Sequence changes in a nanobody designed against a DUF2089 protein

The target was a DUF2089 domain-containing protein from Planctomycetota.

Target sequence: MALHPLESLSVEDKEFVLRFVLASGSLKDVAQAYGVSYPTLRTRLDQLIARLNEIAAGRTPDPMAELIASMVDRGQLGTKEAMRLLTTHRQSLAQTKEEQRG

Starting nanobody, numbered sequentially along the chain: QVQLVESGGGLVQAGDSLRLSCAASGRTSDIKSMGWFRQAPGKERERVASIVLFIAIIDYADSVKGRFTISRDNAKRTLYLQMNTLKPEDTAVYYCAALYGREWGYWGQGTQVTVSS

All structures and binding outcomes described here were predicted by computation, and none was measured.

In trial 1, the nanobody changes Ser50Ala + Leu99Ser left predicted binding about unchanged. In the starting design, Ser50 in CDR2 hydrogen-bonded to the backbone of target Gly35, and Leu99 in CDR3 lay against target Tyr34. The variant could not be placed reliably on the target, so it was weak evidence that either contact was dispensable. The starting design remained the parent sequence.

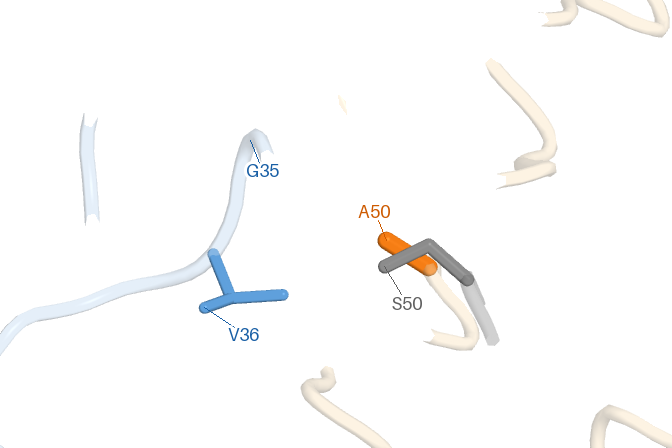
Ser50Ala is shown with target Gly35 and Val36, with the old side chain gray, the new one orange and target residues blue. These views use one predicted model apiece and draw its polar contacts as dashes; some don't hold up in repeat predictions, and the text doesn't count them.

Trial 2, Ile57His + Trp104Asn, was predicted to destabilize the complex and was not kept. Ile57 in CDR2 had rested against target Phe16, Leu41 and Arg44, whereas Trp104 in CDR3 only grazed target Gly35. A polar histidine may have suited that largely hydrophobic patch poorly, but the variant's pose was uncertain and the two changes were not separated.

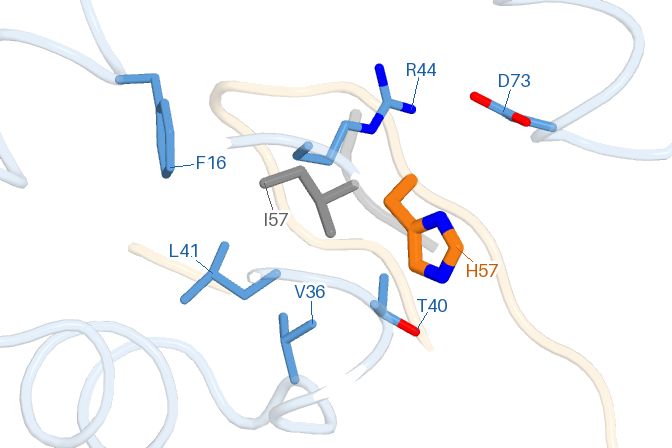
Ile57His is shown with target Phe16, Val36, Thr40, Leu41, Arg44 and Asp73.

With Lys32Asp in CDR1, computed binding went up in trial 3. Both side chains contacted target Tyr34, but nanobody Arg102 now formed a salt bridge with target Asp29. Replacing a positive charge with a negative one may have helped the arginine settle into that pairing. The variant became the parent sequence.

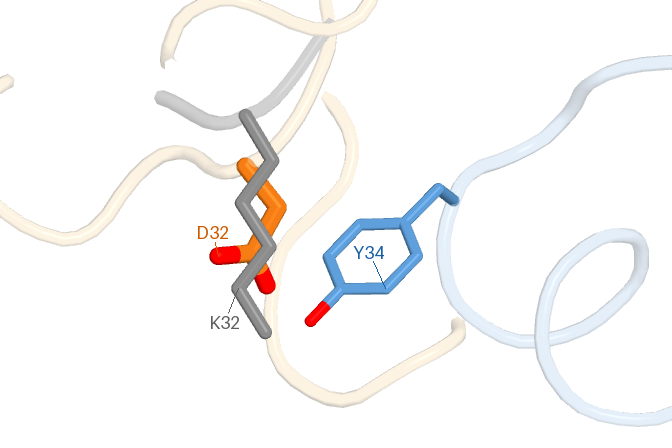
Lys32Asp is shown beside target Tyr34.

Ser50His, in trial 4, was predicted to be strongly deleterious and was discarded. The serine had hydrogen-bonded to the backbone of target Gly35, and no dependable pose emerged for the histidine. Since alanine had appeared tolerable, crowding by the bulky ring was a likelier cause than loss of the bond alone.

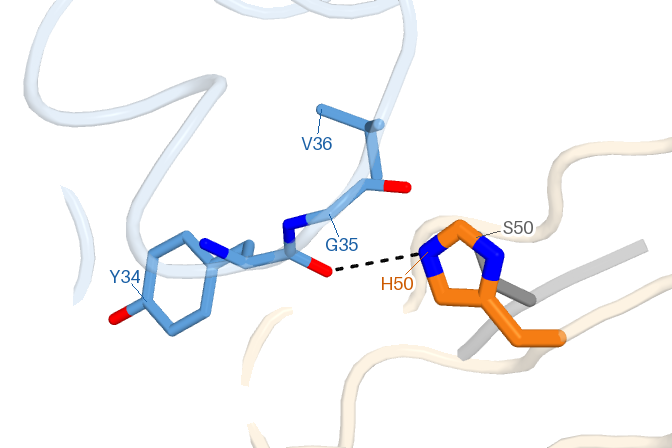
Ser50His is shown with target Tyr34, Gly35 and Val36.

Trial 5 introduced Ser50Glu + Arg102Trp, and predicted binding was reduced. The changes put a longer, charged side chain where serine had met target Gly35, and removed the CDR3 arginine that paired with target Asp29 and touched Ala33. Either could have been responsible, and the modelled arrangement was too uncertain to distinguish them. Neither was retained.

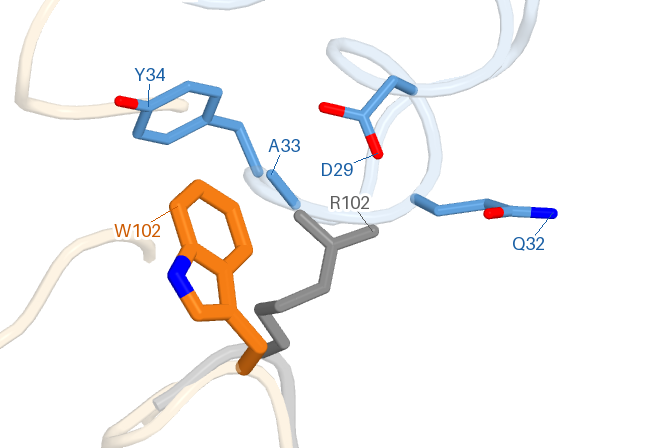
Arg102Trp is shown with target Asp29, Gln32, Ala33 and Tyr34, with the variant laid onto the earlier design's pose.

In trial 6, Asp32Asn + Asp59Ser was predicted to be harmful, so the parent sequence stood. Nanobody Asp32 had contacted target Tyr34. Asp59 in CDR2 had fitted against target Val36, Ser37 and Thr40, hydrogen-bonding to both hydroxyl groups and to the Ser37 backbone. A short, neutral serine would probably struggle to replace a carboxylate in that network, although the variant had no reliable pose and the change at position 32 may also have contributed.

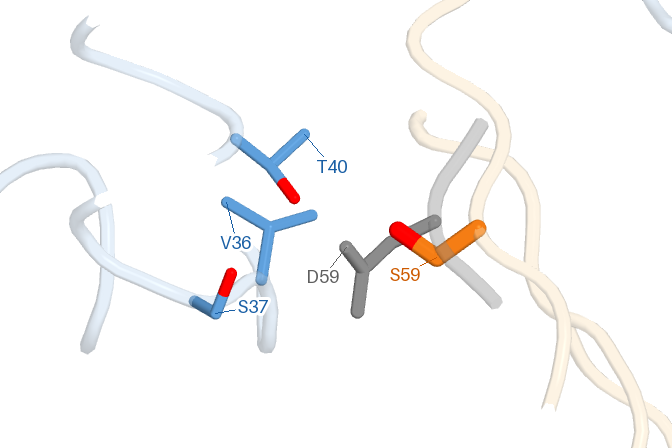
Asp59Ser is shown with target Val36, Ser37 and Thr40.

Trial 7 combined Leu99Met + Arg102Ser in CDR3, and computed binding went down. Met99 kept the contact with target Tyr34 and also reached Gly35. Ser102 still touched target Ala33 but could not form the salt bridge to Asp29. The lost charge pair plausibly outweighed anything the methionine added, and the variant was dropped.

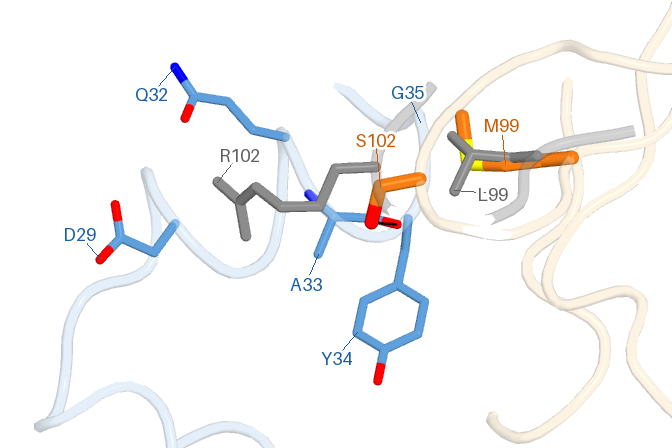
Leu99Met + Arg102Ser is shown with target Asp29, Gln32, Ala33, Tyr34 and Gly35.

Ile55Met in CDR2, tested in trial 8, was predicted to stabilize the complex. Isoleucine had contacted target Glu15 and Phe16. Methionine kept both, extended to target Arg19 and Tyr34, and made a backbone hydrogen bond to target Arg44, while nanobody Ala56 gained contact with target Glu12. The longer, flexible nonpolar side chain appeared to fit this helical surface more fully than the branched one. It was carried forward.

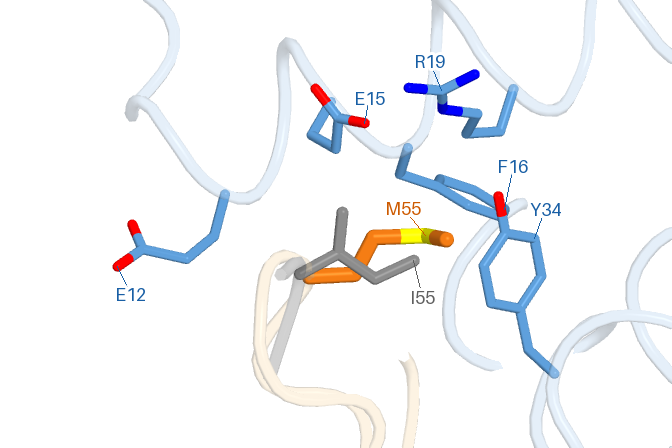
Ile55Met is shown with target Glu12, Glu15, Phe16, Arg19 and Tyr34.

In trial 9, Thr28Glu + Phe54Ser improved predicted binding, and both changes entered the parent sequence. Position 28 in CDR1 made no consistent contact with the target before or after, and position 54 in CDR2 touched target Glu15 as either residue. An aromatic ring seemed unnecessary beside that charged side chain, but the contacts did not explain the gain.

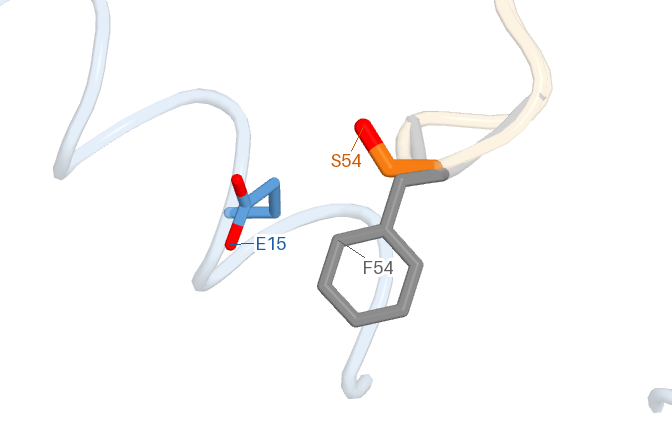
Phe54Ser is shown beside target Glu15.

Met55Asn was predicted to be deleterious in trial 10. Asparagine touched target Glu12 and hydrogen-bonded to Tyr34, but gave up methionine's contacts with target Glu15, Phe16 and Arg19 and the backbone bond to Arg44. Elsewhere, nanobody Asp32 and Ala56 lost their contacts, Ile57 reached target Tyr34, and Arg102 bonded to the backbone of target Asp29. These new interactions apparently did not make up for the broad packing of methionine, which was retained.

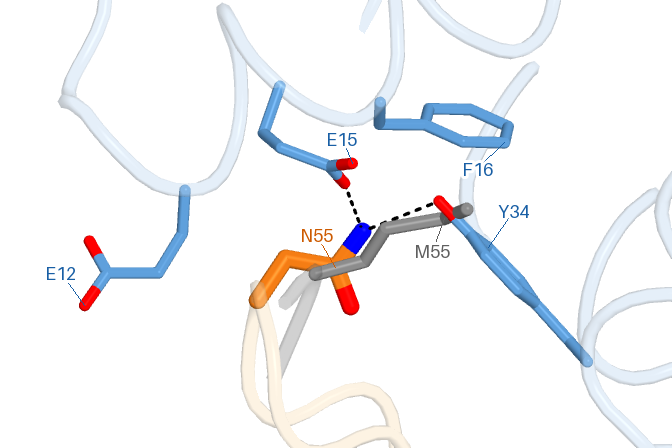
Met55Asn is shown with target Glu12, Glu15, Phe16 and Tyr34, with the old nanobody laid onto the new pose.

Trial 11, Val52Ala + Ser54Lys in CDR2, was predicted to be beneficial. The smaller Ala52 stayed against target Tyr34 but no longer reached Val36. Lys54 contacted target Glu15 as serine had, and its positive charge may have complemented the glutamate, though no salt bridge was seen. Alanine might also have eased the fit, so neither change could be credited alone. Both were adopted.

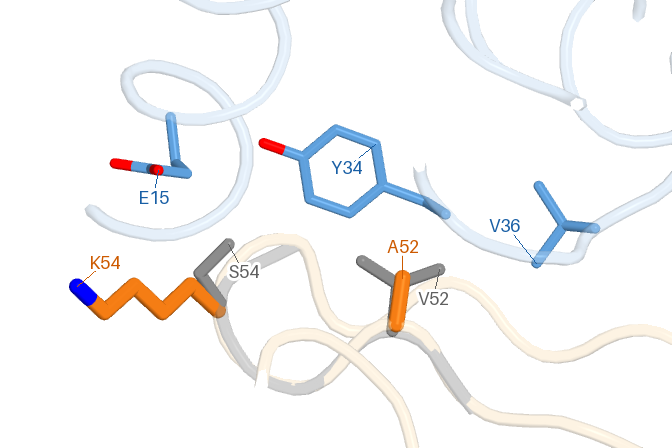
Val52Ala + Ser54Lys is shown with target Glu15, Tyr34 and Val36, with the old nanobody laid onto the new pose.

Trial 12 made the Asp32Asn change alone, and predicted binding was reduced. Both residues lay against target Tyr34, so the contacts offered no explanation. Because asparagine is similar in size but neutral, and lysine had also fared worse than aspartate, the position appeared to favor a negative charge. Asp32 stayed in the parent sequence.

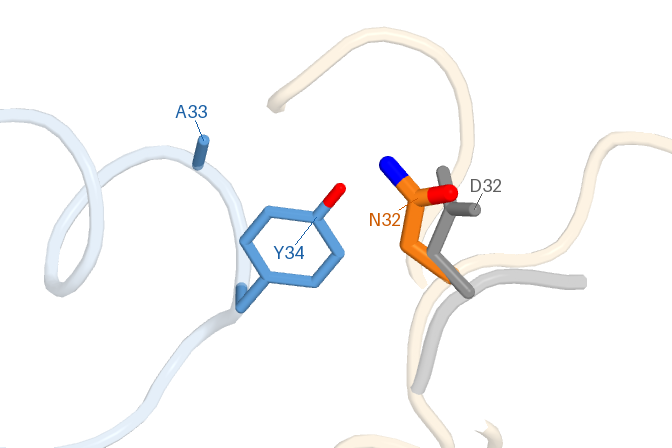
Asp32Asn is shown with target Ala33 and Tyr34.

With Asp59Pro in trial 13, computed binding went down sharply. Proline only brushed target Thr40, and the hydrogen bonds to target Ser37 and Thr40 disappeared. Nanobody Ser50 also lost its bond to target Gly35, Ile57 exchanged target Leu41 for Val36, and Arg102 gained contact with target Gln32. Proline's side chain cannot hydrogen-bond and restricts the backbone, which may explain why the disturbance spread. The change was rejected.

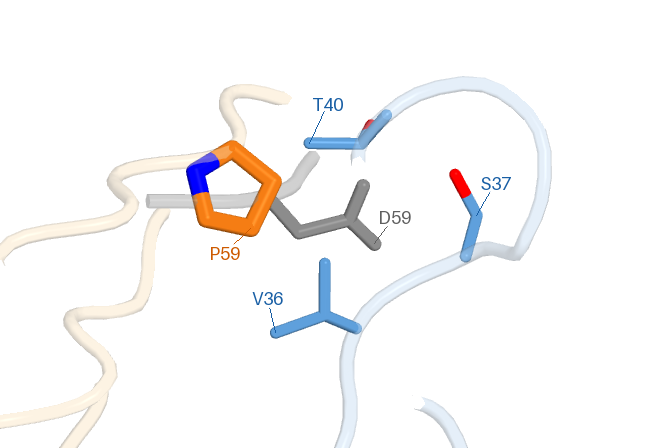
Asp59Pro is shown with target Val36, Ser37 and Thr40.

In trial 14, Ile57Leu + Arg102Thr was predicted to destabilize the complex severely and was not kept. Leu57 still contacted target Leu41 and Arg44 but left Phe16 in favor of Val36 and Thr40. Thr102 touched target Ala33 without bridging to Asp29. The drop exceeded that in trial 7, which also removed the salt bridge, hinting that side-chain shape mattered at position 57, although that change was not isolated.

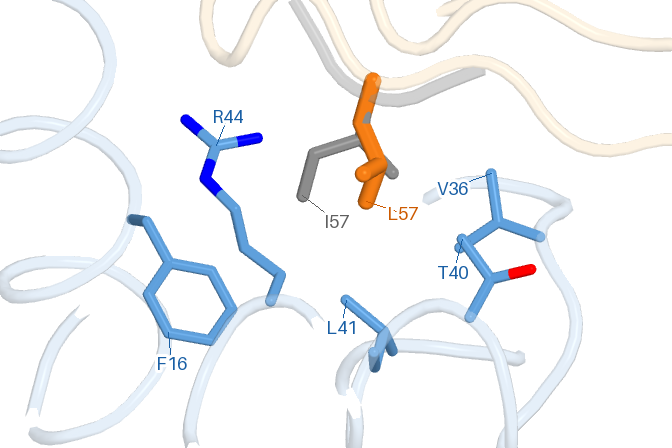
Ile57Leu is shown with target Phe16, Val36, Thr40, Leu41 and Arg44.

Trial 15 placed Ser33Leu in CDR1, a change predicted to be very harmful. Serine's hydrogen bond to the backbone of target Tyr34 gave way to simple packing against that residue. In CDR3, Leu99 lost target Tyr34, and Arg102 lost both target Asp29 and Ala33. The larger side chain probably held this part of the nanobody away from the target, and serine was kept.

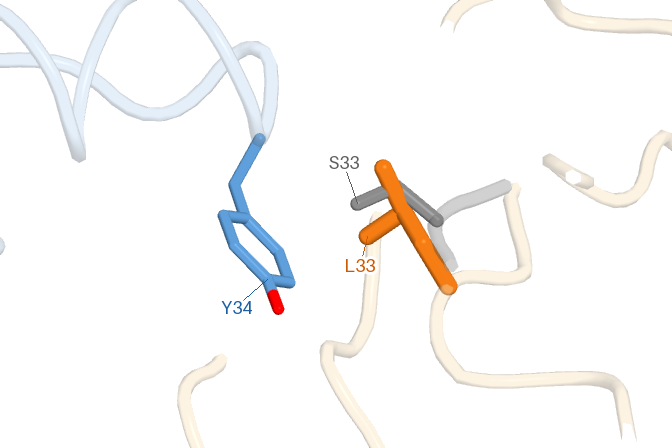
Ser33Leu is shown beside target Tyr34.

Ala56Gly + Gly105Leu was predicted to be roughly neutral in trial 16. Ala56 had rested against target Glu12, whereas glycine made only glancing contact with target Glu12 and Arg44. Position 105 in CDR3 had no persistent target contact in either form. The alanine contact therefore seemed minor, and the parent sequence was left as it was.

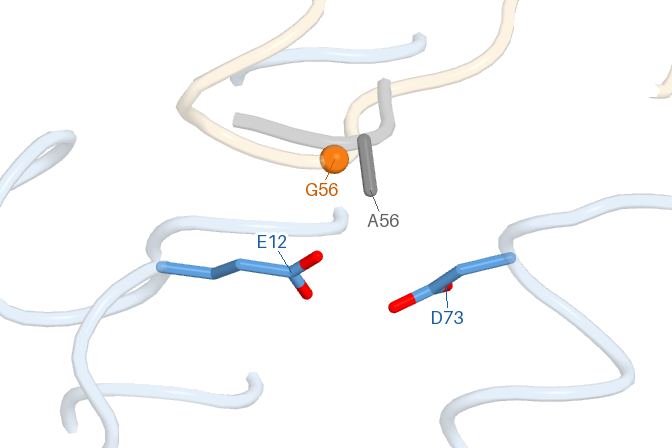
Ala56Gly is shown with target Glu12 and Asp73.

In trial 17, Lys54Ser + Ile58Arg left predicted binding essentially unchanged and was not adopted. Position 54 still contacted target Glu15. Position 58 in CDR2 stayed peripheral, skimming target Thr40 and Gly75 as isoleucine and Thr40 and Asp73 as arginine, while nanobody Leu99 lost contact with target Tyr34. Unless the arginine compensated, neither Lys54 nor the Leu99 contact appeared essential.

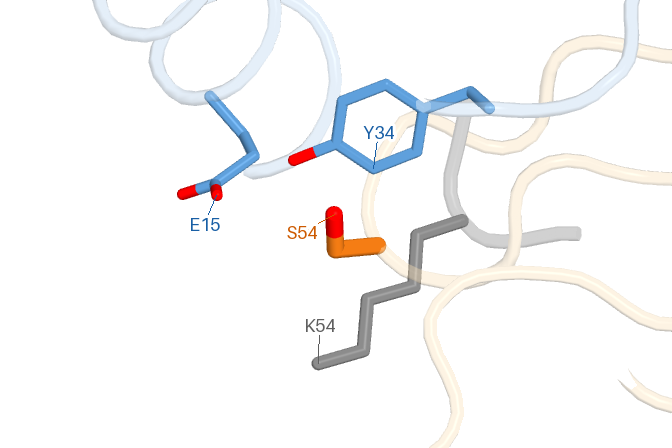
Lys54Ser is shown with target Glu15 and Tyr34.

The best design overall came from trial 11 and differed from the start by Thr28Glu + Lys32Asp + Val52Ala + Phe54Lys + Ile55Met. Its predicted binding was greatly improved over the starting design, and its interface was modelled with confidence.

Final nanobody sequence: QVQLVESGGGLVQAGDSLRLSCAASGRESDIDSMGWFRQAPGKERERVASIALKMAIIDYADSVKGRFTISRDNAKRTLYLQMNTLKPEDTAVYYCAALYGREWGYWGQGTQVTVSS

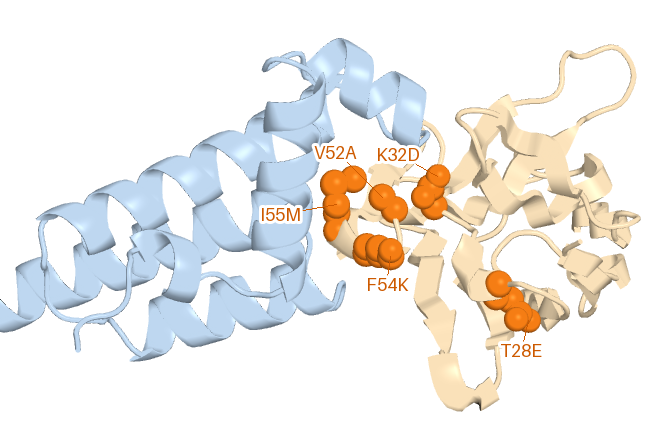
The whole final complex is shown with the target pale blue, the nanobody pale orange and the side chains that differ from the start as orange spheres.

Taken together, the predictions favored a nanobody that hydrogen-bonded along the target from Tyr34 to Thr40 while covering the neighboring helical surface. The bonds came from small serines at nanobody positions 33 and 50, facing the backbone of target Tyr34 and Gly35, and from aspartate at 59, facing target Ser37 and Thr40. Around target Phe16, the preferred side chains were a long, nonpolar methionine at 55 and, on evidence from paired changes, isoleucine at 57. A negative charge was favored at nanobody position 32, along with arginine at 102 to pair with target Asp29. Glu28, Ala52 and Lys54 arrived in favorable pairs, but their individual value remained unresolved. The predictions argued against bulk at 33 or 50, a short polar residue at 55, and replacing nanobody Asp32, Ile57, Asp59 or Arg102.